# Shaping a minibinder against a TrkA-N domain

The target is a TrkA-N domain protein from *Desulfatibacillum*, and the binder is a 63-residue minibinder.

Target sequence: MAQIAVIGMNSFGFHVAKSLTKNGNEVLAMDQQEAIIDRIKTYVSKAVVADATDKTVLRELNMSQMDAVVLSLGSKLDASILVAMHLLDLNVKNIVAKAVSDDHVKILERIGVHKVVFLERDMGERIAASLQGVHIMDYLPIGKDLSIIEMSPLQEMHYKNLIELDFRNRYNCQVLAVRDTQTGLTLTPPEPTTSIEPHHVLTIMGAKDLIAKLSKKK

Starting binder: MLFPWMEAKNRKEVEEARKKYPDGKWIRVYFNPKDDDDDDDDNIEEGYLYIFDGGVLYVGPNL

Co-folded model of the target and the binder:
Amino acid sequence: MAQIAVIGMNSFGFHVAKSLTKNGNEVLAMDQQEAIIDRIKTYVSKAVVADATDKTVLRELNMSQMDAVVLSLGSKLDASILVAMHLLDLNVKNIVAKAVSDDHVKILERIGVHKVVFLERDMGERIAASLQGVHIMDYLPIGKDLSIIEMSPLQEMHYKNLIELDFRNRYNCQVLAVRDTQTGLTLTPPEPTTSIEPHHVLTIMGAKDLIAKLSKKK
Amino acid sequence: MLFPWMEAKNRKEVEEARKKYPDGKWIRVYFNPKDDDDDDDDNIEEGYLYIFDGGVLYVGPNL
Repeated sequence: MAQIAVIGMNSFGFHVAKSLTKNGNEVLAMDQQEAIIDRIKTYVSKAVVADATDKTVLRELNMSQMDAVVLSLGSKLDASILVAMHLLDLNVKNIVAKAVSDDHVKILERIGVHKVVFLERDMGERIAASLQGVHIMDYLPIGKDLSIIEMSPLQEMHYKNLIELDFRNRYNCQVLAVRDTQTGLTLTPPEPTTSIEPHHVLTIMGAKDLIAKLSKKK
Repeated sequence: MLFPWMEAKNRKEVEEARKKYPDGKWIRVYFNPKDDDDDDDDNIEEGYLYIFDGGVLYVGPNL
């Protein structure tokens, strides 16, 4: 159970605050706009109408004692940077900040923000990766070298088991799960004798170039 | 968790805080009380914080 402040109740901040509370954490929501606070106040432990660029407000509301502070002031670039600087000056140990551009990421990282999230870039790249092949349904990069993908089986995979398909040697990857979309049953790990059928969804882990190779196949 | 702040008991305490800390700031605050609250909105408590260097004074809605 954590104590977390969320500053900025636009779409990202609002849903982070709501999810954190739903998961059993104590959440303080902060925004300058009273109307926005009126919408979030029933979903969080505490909600305040405040200007987070005021360092005294941050200090006296005990930001330094929070387990994390989420900063979601994306459209207000100057406010975002200033509040981040204040939180760092107050020795807040865990700052997660939403960025809105590559330069914003660079600035936040340069001043010492530990976790910077650029949603539009990251999700855009994720969706693009999922769309580059007819069979790719979802894509999860892990660092710069590894990915996990969700895909429908290629036609060459239909009605063959994992022994016959030999994913390690033929596709340079490992099958983590097989989900049957007709029954909802997921096999993880799948047995080697599991037959791959057209209505299955495969969860596969491999190197990042795996996506490029698989996306070109039918 | 509740933030540990002092609560003003009367208007005199509010006046004394404003005199001592004339540069303090007013912040509206809402509390969602305990979990037997099934988010019926009539249980949301509200008030004000007078925030100044070195402290916070909670002022209930009736002061």

The site centers on the target strand from Lys46 to Val49, which pairs with the binder's first strand. Target helices flank it, with Glu34, Ile37 and Lys41 on one side and Val57, Glu60 and Leu61 on the other. All structures and outcomes here are computed predictions, untested by experiment.

## Step 1

The binder variant with arginine 28 to lysine, aspartate 41 to asparagine and isoleucine 51 to phenylalanine is predicted to be strongly affinity-lowering.

Originally, binder Arg28 forms a salt bridge with target Glu34, Asp41 grazes target Thr42, and Ile51 rests against target Glu60 and Leu61. The variant cannot be placed reliably. Crowding by the new ring is one possible cause. The starting design stays.

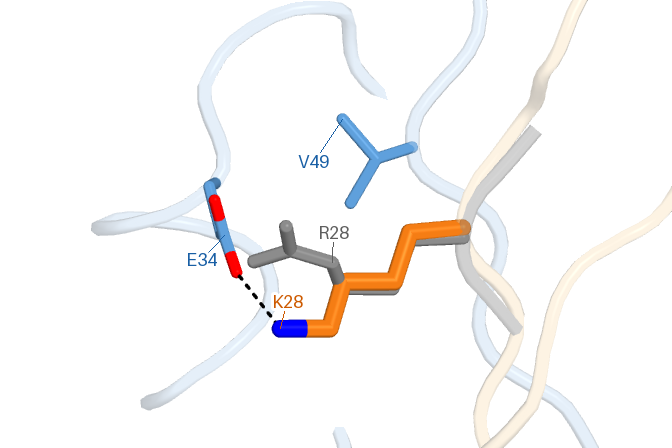
Arginine 28 to lysine near target Glu34 and Val49, with the old side chain gray, the new one orange and target residues blue. The close-ups each come from a single predicted structure, whose polar contacts are dashed; the description keeps to bonds found in a majority of the models.

## Step 2

Changing leucine 2 to isoleucine, phenylalanine 3 to tyrosine and isoleucine 27 to leucine is worth a look, because it hardly moves predicted binding.

Binder residue 2 trades target Lys46 for Gln3 and Met66, while Tyr3 keeps the old ring's partners. Binder Leu27 adds target Val48, but Val56 loses target Glu60. These conservative changes seem to balance out, and none is kept.

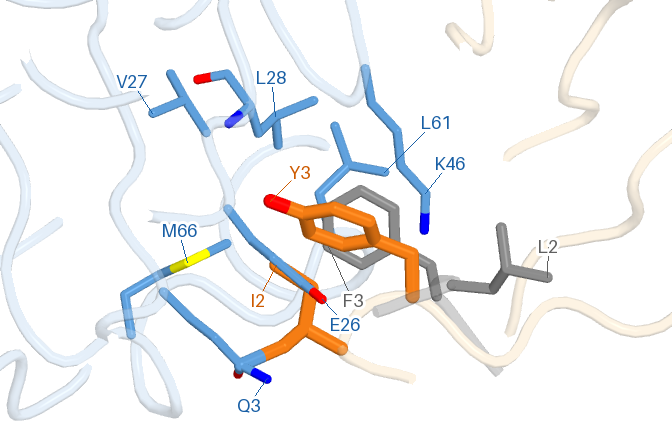
Phenylalanine 3 to tyrosine and leucine 2 to isoleucine near target Gln3, Leu28, Lys46 and Met66.

## Step 3

For leucine 2 to glutamate, valine 29 to tryptophan and tyrosine 30 to glutamate, the prediction is highly unfavorable.

No dependable complex emerges. Beforehand, binder Leu2 lies against target Lys46, Val29 against target Val48, and Tyr30 against target Ile37 and Lys41. Glutamates probably replace this nonpolar packing poorly, and tryptophan may crowd the paired strands.

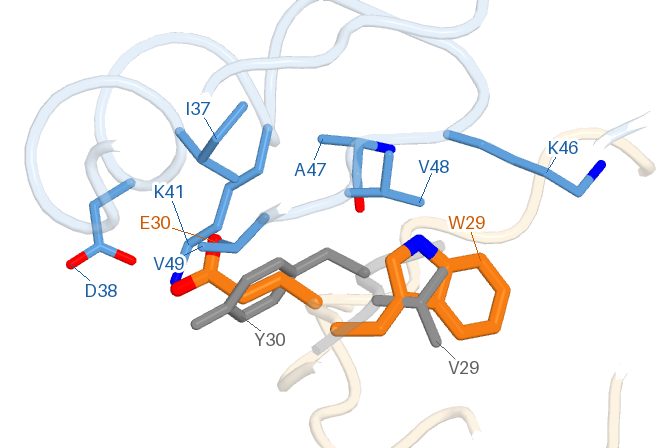
Tyrosine 30 to glutamate and valine 29 to tryptophan, overlaid on the earlier pose near target Ile37, Lys41 and Val48.

## Step 4

With lysine 25 to phenylalanine, phenylalanine 52 to lysine and aspartate 53 to lysine, the binder is modelled to engage far less strongly than the best design so far.

The substitutions remove the salt bridges from binder Lys25 to target Asp54 and from binder Asp53 to target Arg59; binder Phe52 is only marginally involved. The new Lys53 might repel that arginine, although the variant's placement is uncertain.

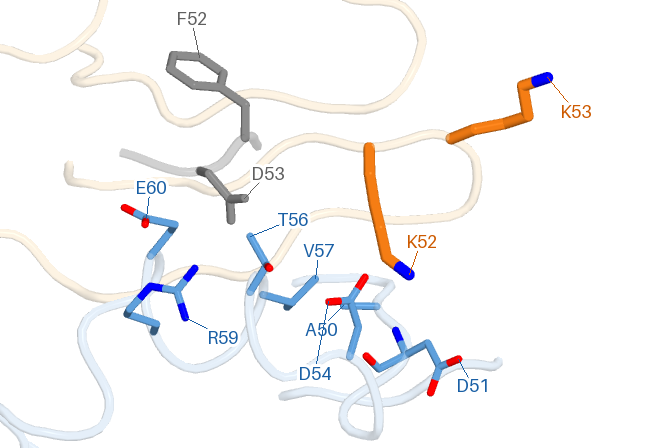
Aspartate 53 and phenylalanine 52 to lysine, overlaid on the earlier pose near target Thr56, Arg59 and Glu60.

## Step 5

The variant with methionine 1 to glutamine, isoleucine 27 to asparagine and aspartate 35 to proline is predicted to bind better, and becomes the best design so far.

Binder Asp35 has no lasting contact, whereas Pro35 nestles against target Thr21, Val44 and Ser45 and may stiffen its loop. Binder Asn27 gives up packing on target Ala50 and Val57, Leu49 gains target Val48, and residue 1 stays peripheral. Proline is a plausible contributor, but its effect is not isolated.

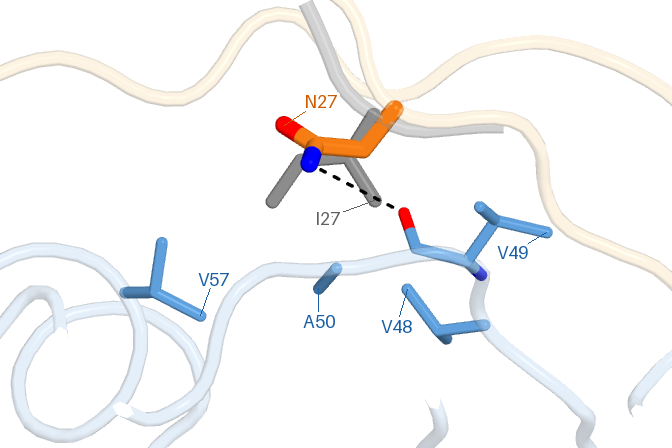
Isoleucine 27 to asparagine near target Val48, Val49, Ala50 and Val57.

## Step 6

In silico, arginine 28 to lysine, phenylalanine 31 to isoleucine and aspartate 39 to leucine should raise affinity. All three are carried forward.

Binder Lys28 preserves the salt bridge to target Glu34 and the backbone hydrogen bond to target Val49. Binder Ile31 eases away from target Lys46, and Leu39 has no stable partner. Elsewhere, binder Leu2 reaches target Val27, while Phe3 and Asp36 gain backbone bonds to target Lys46 and Thr42, respectively. The benefit may therefore be indirect.

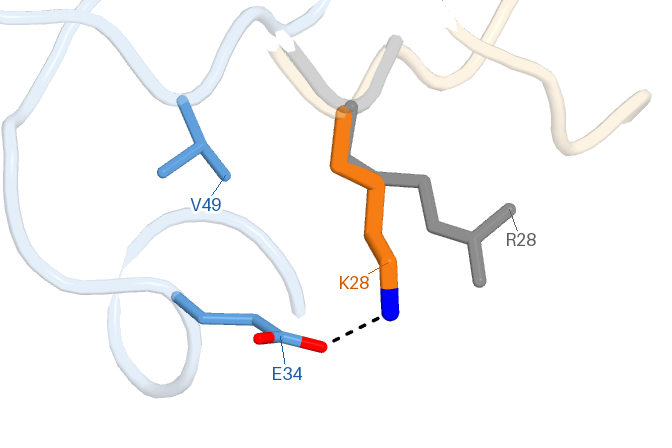
Arginine 28 to lysine beside target Glu34 and Val49.

## Step 7

The combination of proline 33 to arginine, isoleucine 51 to valine and tyrosine 58 to phenylalanine is computed to be affinity-lowering.

Binder positions 33 and 58 make no persistent contact before or after. On the second strand, Ile51 spans target Thr56, Val57, Glu60 and Leu61. Valine, one carbon smaller, no longer reaches that leucine, which may explain the loss.

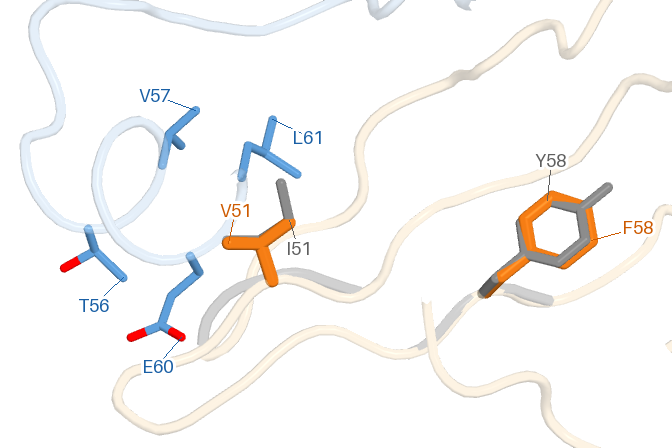
Isoleucine 51 to valine and tyrosine 58 to phenylalanine, with target Thr56, Val57, Glu60 and Leu61.

## Step 8

Changing aspartate 36 to proline, isoleucine 51 to valine and phenylalanine 52 to tyrosine deserves attention, because it impairs predicted binding.

Binder Val51 again misses target Leu61, and residue 52 still only skims the surface. Pro36, which lacks an amide hydrogen, loses the backbone bond to target Thr42 and instead meets target Gly24, Asn25 and Glu26. Either loss could matter.

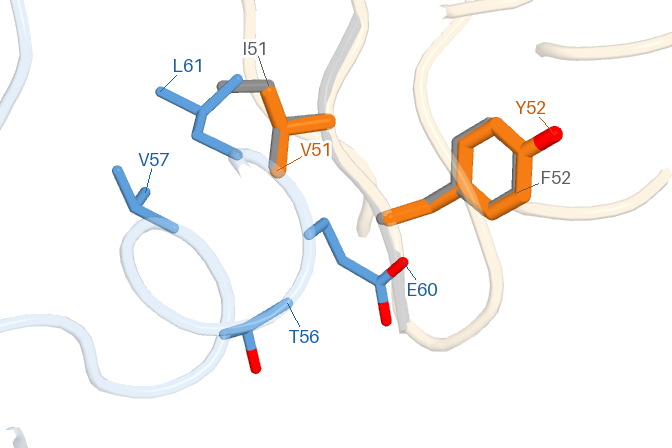
Isoleucine 51 to valine and phenylalanine 52 to tyrosine near target Thr56, Glu60 and Leu61.

## Step 9

For phenylalanine 3 to tyrosine, lysine 25 to aspartate and aspartate 36 to glutamate, the computed verdict is very unfavorable.

The variant has no trustworthy placement. Tyrosine at binder position 3 appears tolerated in step 2, and glutamate could in principle keep the backbone bond to target Thr42. Suspicion falls on binder Asp25, which replaces a salt bridge to target Asp54 with a like charge.

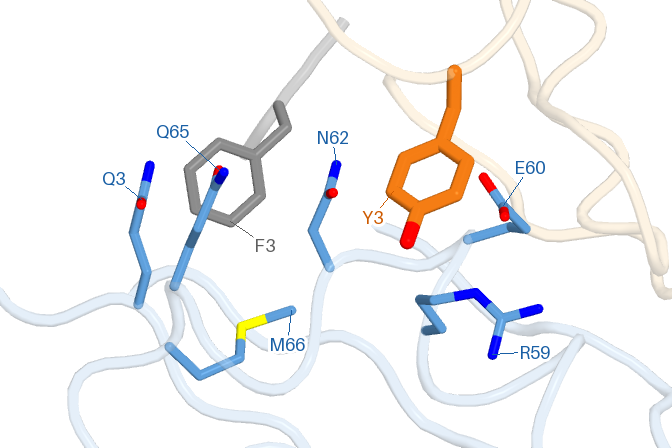
Phenylalanine 3 to tyrosine, overlaid on the earlier pose near target Asn62, Gln65 and Met66.

## Step 10

With valine 29 to isoleucine, isoleucine 44 to valine and leucine 49 to tyrosine, the binder is expected to engage much less strongly than the best design so far.

Binder Val29 and Leu49 share target Val48, so enlarging both may overfill that space. Shortening binder Ile44 could also loosen its hold on target Lys41 and Thr42. No reliable complex is available to confirm either idea.

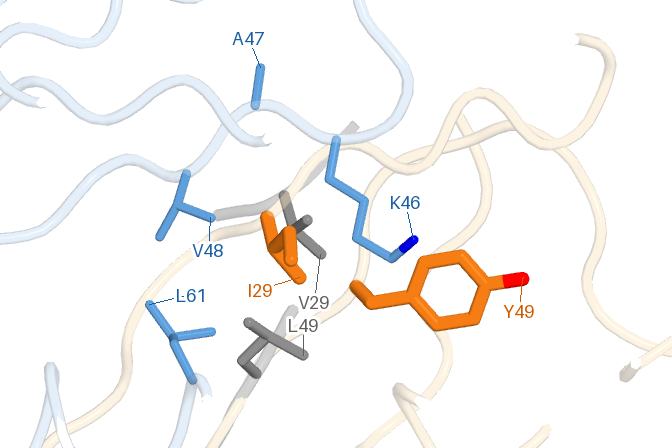
Valine 29 to isoleucine and leucine 49 to tyrosine near target Lys46, Val48 and Leu61.

## Step 11

The variant with glutamine 1 to tyrosine, phenylalanine 3 to tyrosine and valine 29 to proline is predicted to bind far worse.

Before the change, binder Gln1 makes backbone hydrogen bonds with target Gln3 and Glu26, and Val29 sits midway along the paired strand. Proline fits regular strands poorly, a likely reason why the variant finds no convincing position.

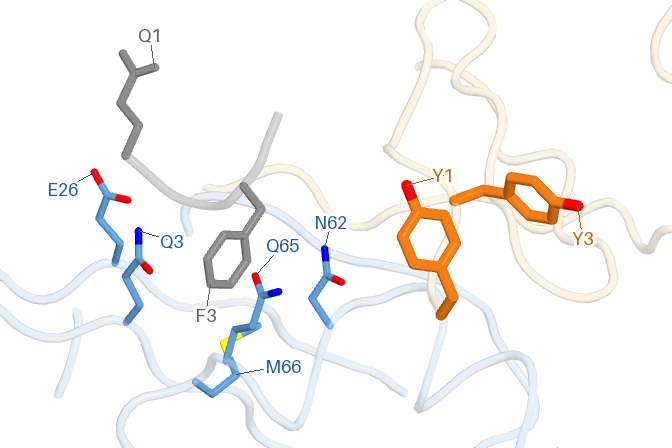
Phenylalanine 3 and glutamine 1 to tyrosine, overlaid on the earlier pose near target Gln3, Glu26 and Met66.

## Step 12

In silico, asparagine 27 to serine, leucine 49 to alanine and isoleucine 51 to valine should lower affinity sharply.

Binder Ser27 gains a hydrogen bond to the backbone of target Val49. However, Ala49 loses target Val48, and Val51 loses target Thr56 and Leu61. The polar gain apparently cannot repay the missing hydrophobic packing.

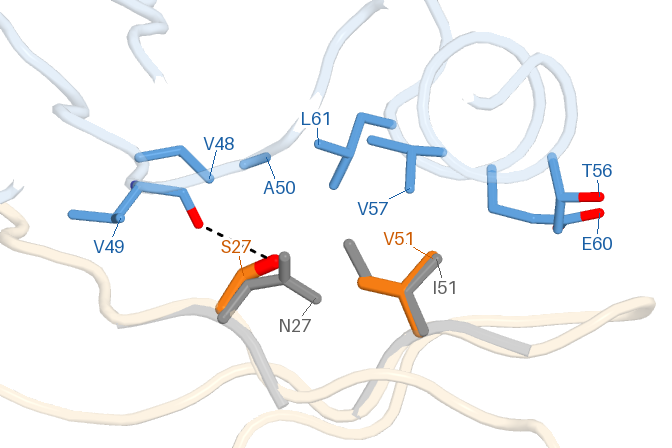
Isoleucine 51 to valine and asparagine 27 to serine near target Val49, Val57 and Leu61.

## Step 13

The variant with phenylalanine 3 to leucine, lysine 28 to glutamine and phenylalanine 52 to glutamate is modelled as affinity-lowering.

Binder Leu3 keeps the backbone bond to target Lys46. Neutral Gln28 maintains strand pairing but forfeits the salt bridge to target Glu34. Binder Glu52 brings negative charge near target Glu60, which loses its bond to binder Gly54. Poorer charge matching is a reasonable reading.

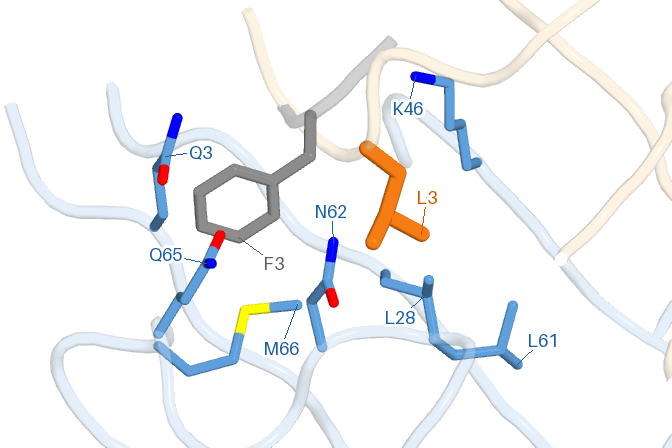
Phenylalanine 3 to leucine near target Leu28, Lys46, Asn62 and Met66.

## Step 14

Changing asparagine 27 to histidine, proline 35 to asparagine and aspartate 53 to tyrosine is instructive, because it severely impairs predicted binding.

Binder His27 gains packing on target Ala50 and Val57. Meanwhile, residue 35 exchanges target Thr21, Tyr43 and Val44 for Ser45, and binder Tyr53 loses the salt bridge to target Arg59. The losses in these loops seem to outweigh the gain.

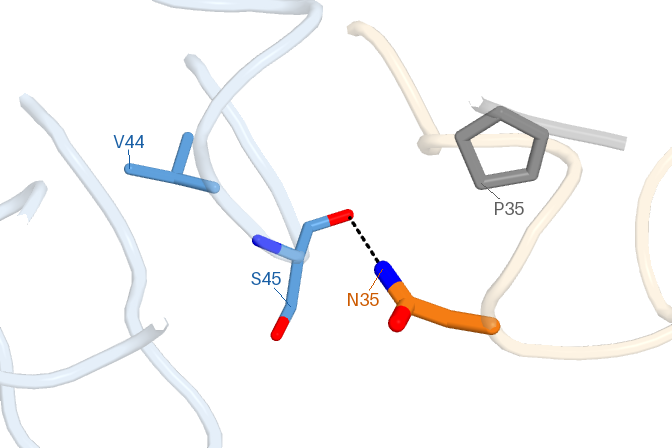
Proline 35 to asparagine near target Val44 and Ser45, with the old binder overlaid on the new pose.

## Step 15

For valine 29 to proline, asparagine 32 to phenylalanine and proline 35 to isoleucine, the prediction is strongly unfavorable.

Binder Asn32 hydrogen-bonds to the backbone of target Lys41 and Thr42, which a phenyl ring cannot do. Proline also enters the pairing strand and leaves the loop where it packs well. Without a credible complex, all three remain suspects.

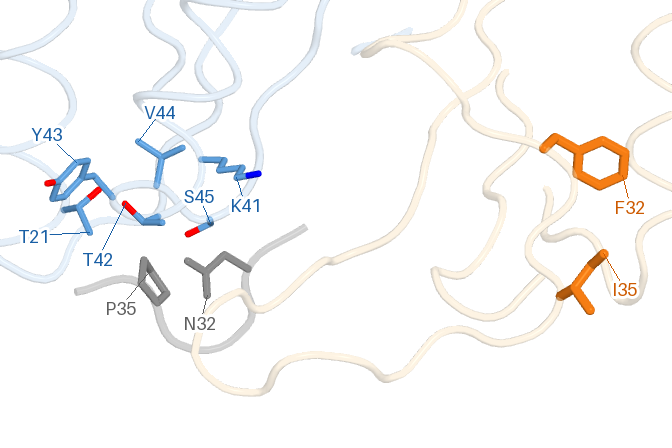
Asparagine 32 to phenylalanine and proline 35 to isoleucine, overlaid on the earlier pose near target Thr21, Thr42 and Ser45.

## Step 16

With leucine 2 to phenylalanine, asparagine 27 to proline and leucine 49 to aspartate, predicted engagement is far weaker than for the best design so far.

Binder Leu2 fits among target Val27, Leu28, Met66 and their neighbors, where a ring may be too large. Pro27 may distort the binder's first strand, and Asp49 would press a charge against target Val48. The variant's own contacts are unresolved.

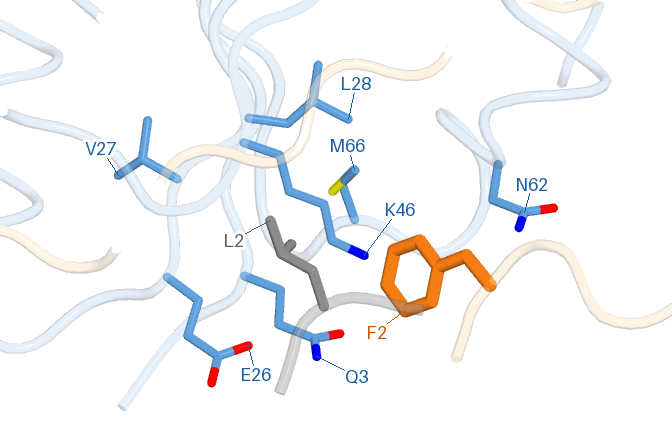
Leucine 2 to phenylalanine, overlaid on the earlier pose near target Val27, Leu28 and Met66.

## Step 17

The variant with glutamine 1 to threonine, phenylalanine 3 to tyrosine and valine 29 to tyrosine is expected to bind worse.

Binder Tyr29 keeps target Val48 and adds target Lys46. Yet the binder's first three residues lose their backbone hydrogen bonds, and its Trp5 leaves that lysine. The bulkier residue 29 may be displacing the amino terminus.

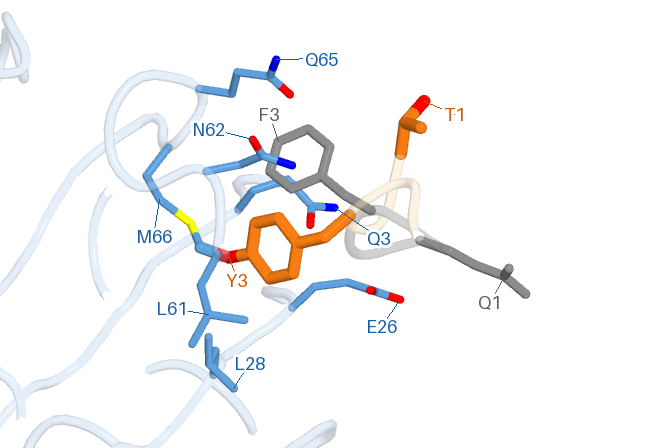
Phenylalanine 3 to tyrosine and glutamine 1 to threonine near target Gln3, Glu26, Leu28 and Met66.

## Step 18

In silico, valine 29 to tyrosine, asparagine 32 to glutamate and isoleucine 51 to valine should greatly lower affinity.

Earlier variants with binder Tyr29 or Val51 still dock, but this one has no clear placement. Glutamate's side chain cannot donate hydrogen bonds to the backbone of target Lys41 and Thr42 as asparagine can, which may compound the other changes.

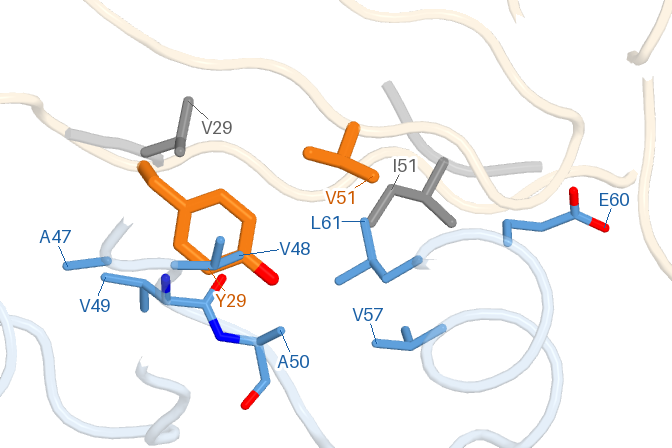
Isoleucine 51 to valine and valine 29 to tyrosine, overlaid on the earlier pose near target Val48, Val57 and Leu61.

## The final design and the target's preferences

The overall best is the design from step 6, which also carries the substitutions of step 5. Its modelled interface is confident, and it is predicted to bind far better than the start.

Final binder: QLFPWMEAKNRKEVEEARKKYPDGKWNKVYINPKPDDDLDDDNIEEGYLYIFDGGVLYVGPNL

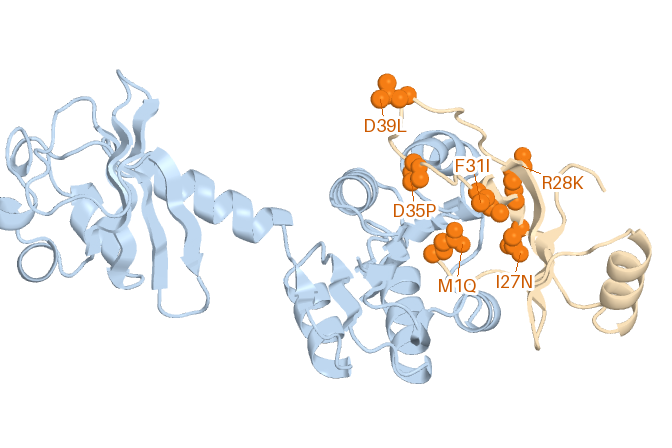
The final complex, with the target pale blue, the binder pale orange and side chains that differ from the start as orange spheres.

Because substitutions come in groups, preferences at single positions are inferences. The predictions favor a binder strand whose residues 28, 30 and 32 pair with the backbone of target Val49, Ala47 and Ser45. Along it, they favor compact valine at 29, tyrosine at 30 against target Ile37 and Lys41, and a hydrogen-bond donor such as asparagine at 32.

Around this strand, the favored packing is closely sized: binder Leu49 on target Val48, Ile51 reaching target Leu61, Pro35 against target Tyr43 and Val44, and nonpolar residues 2 and 3 beside target Met66. The favored charges are positive at binder positions 25 and 28, facing target Asp54 and Glu34, and negative at 53, facing target Arg59.

The predictions argue against proline in the pairing strand, acidic residues at nonpolar contacts, removing or reversing those salt-bridging charges, and resizing binder residues 29, 49 and 51.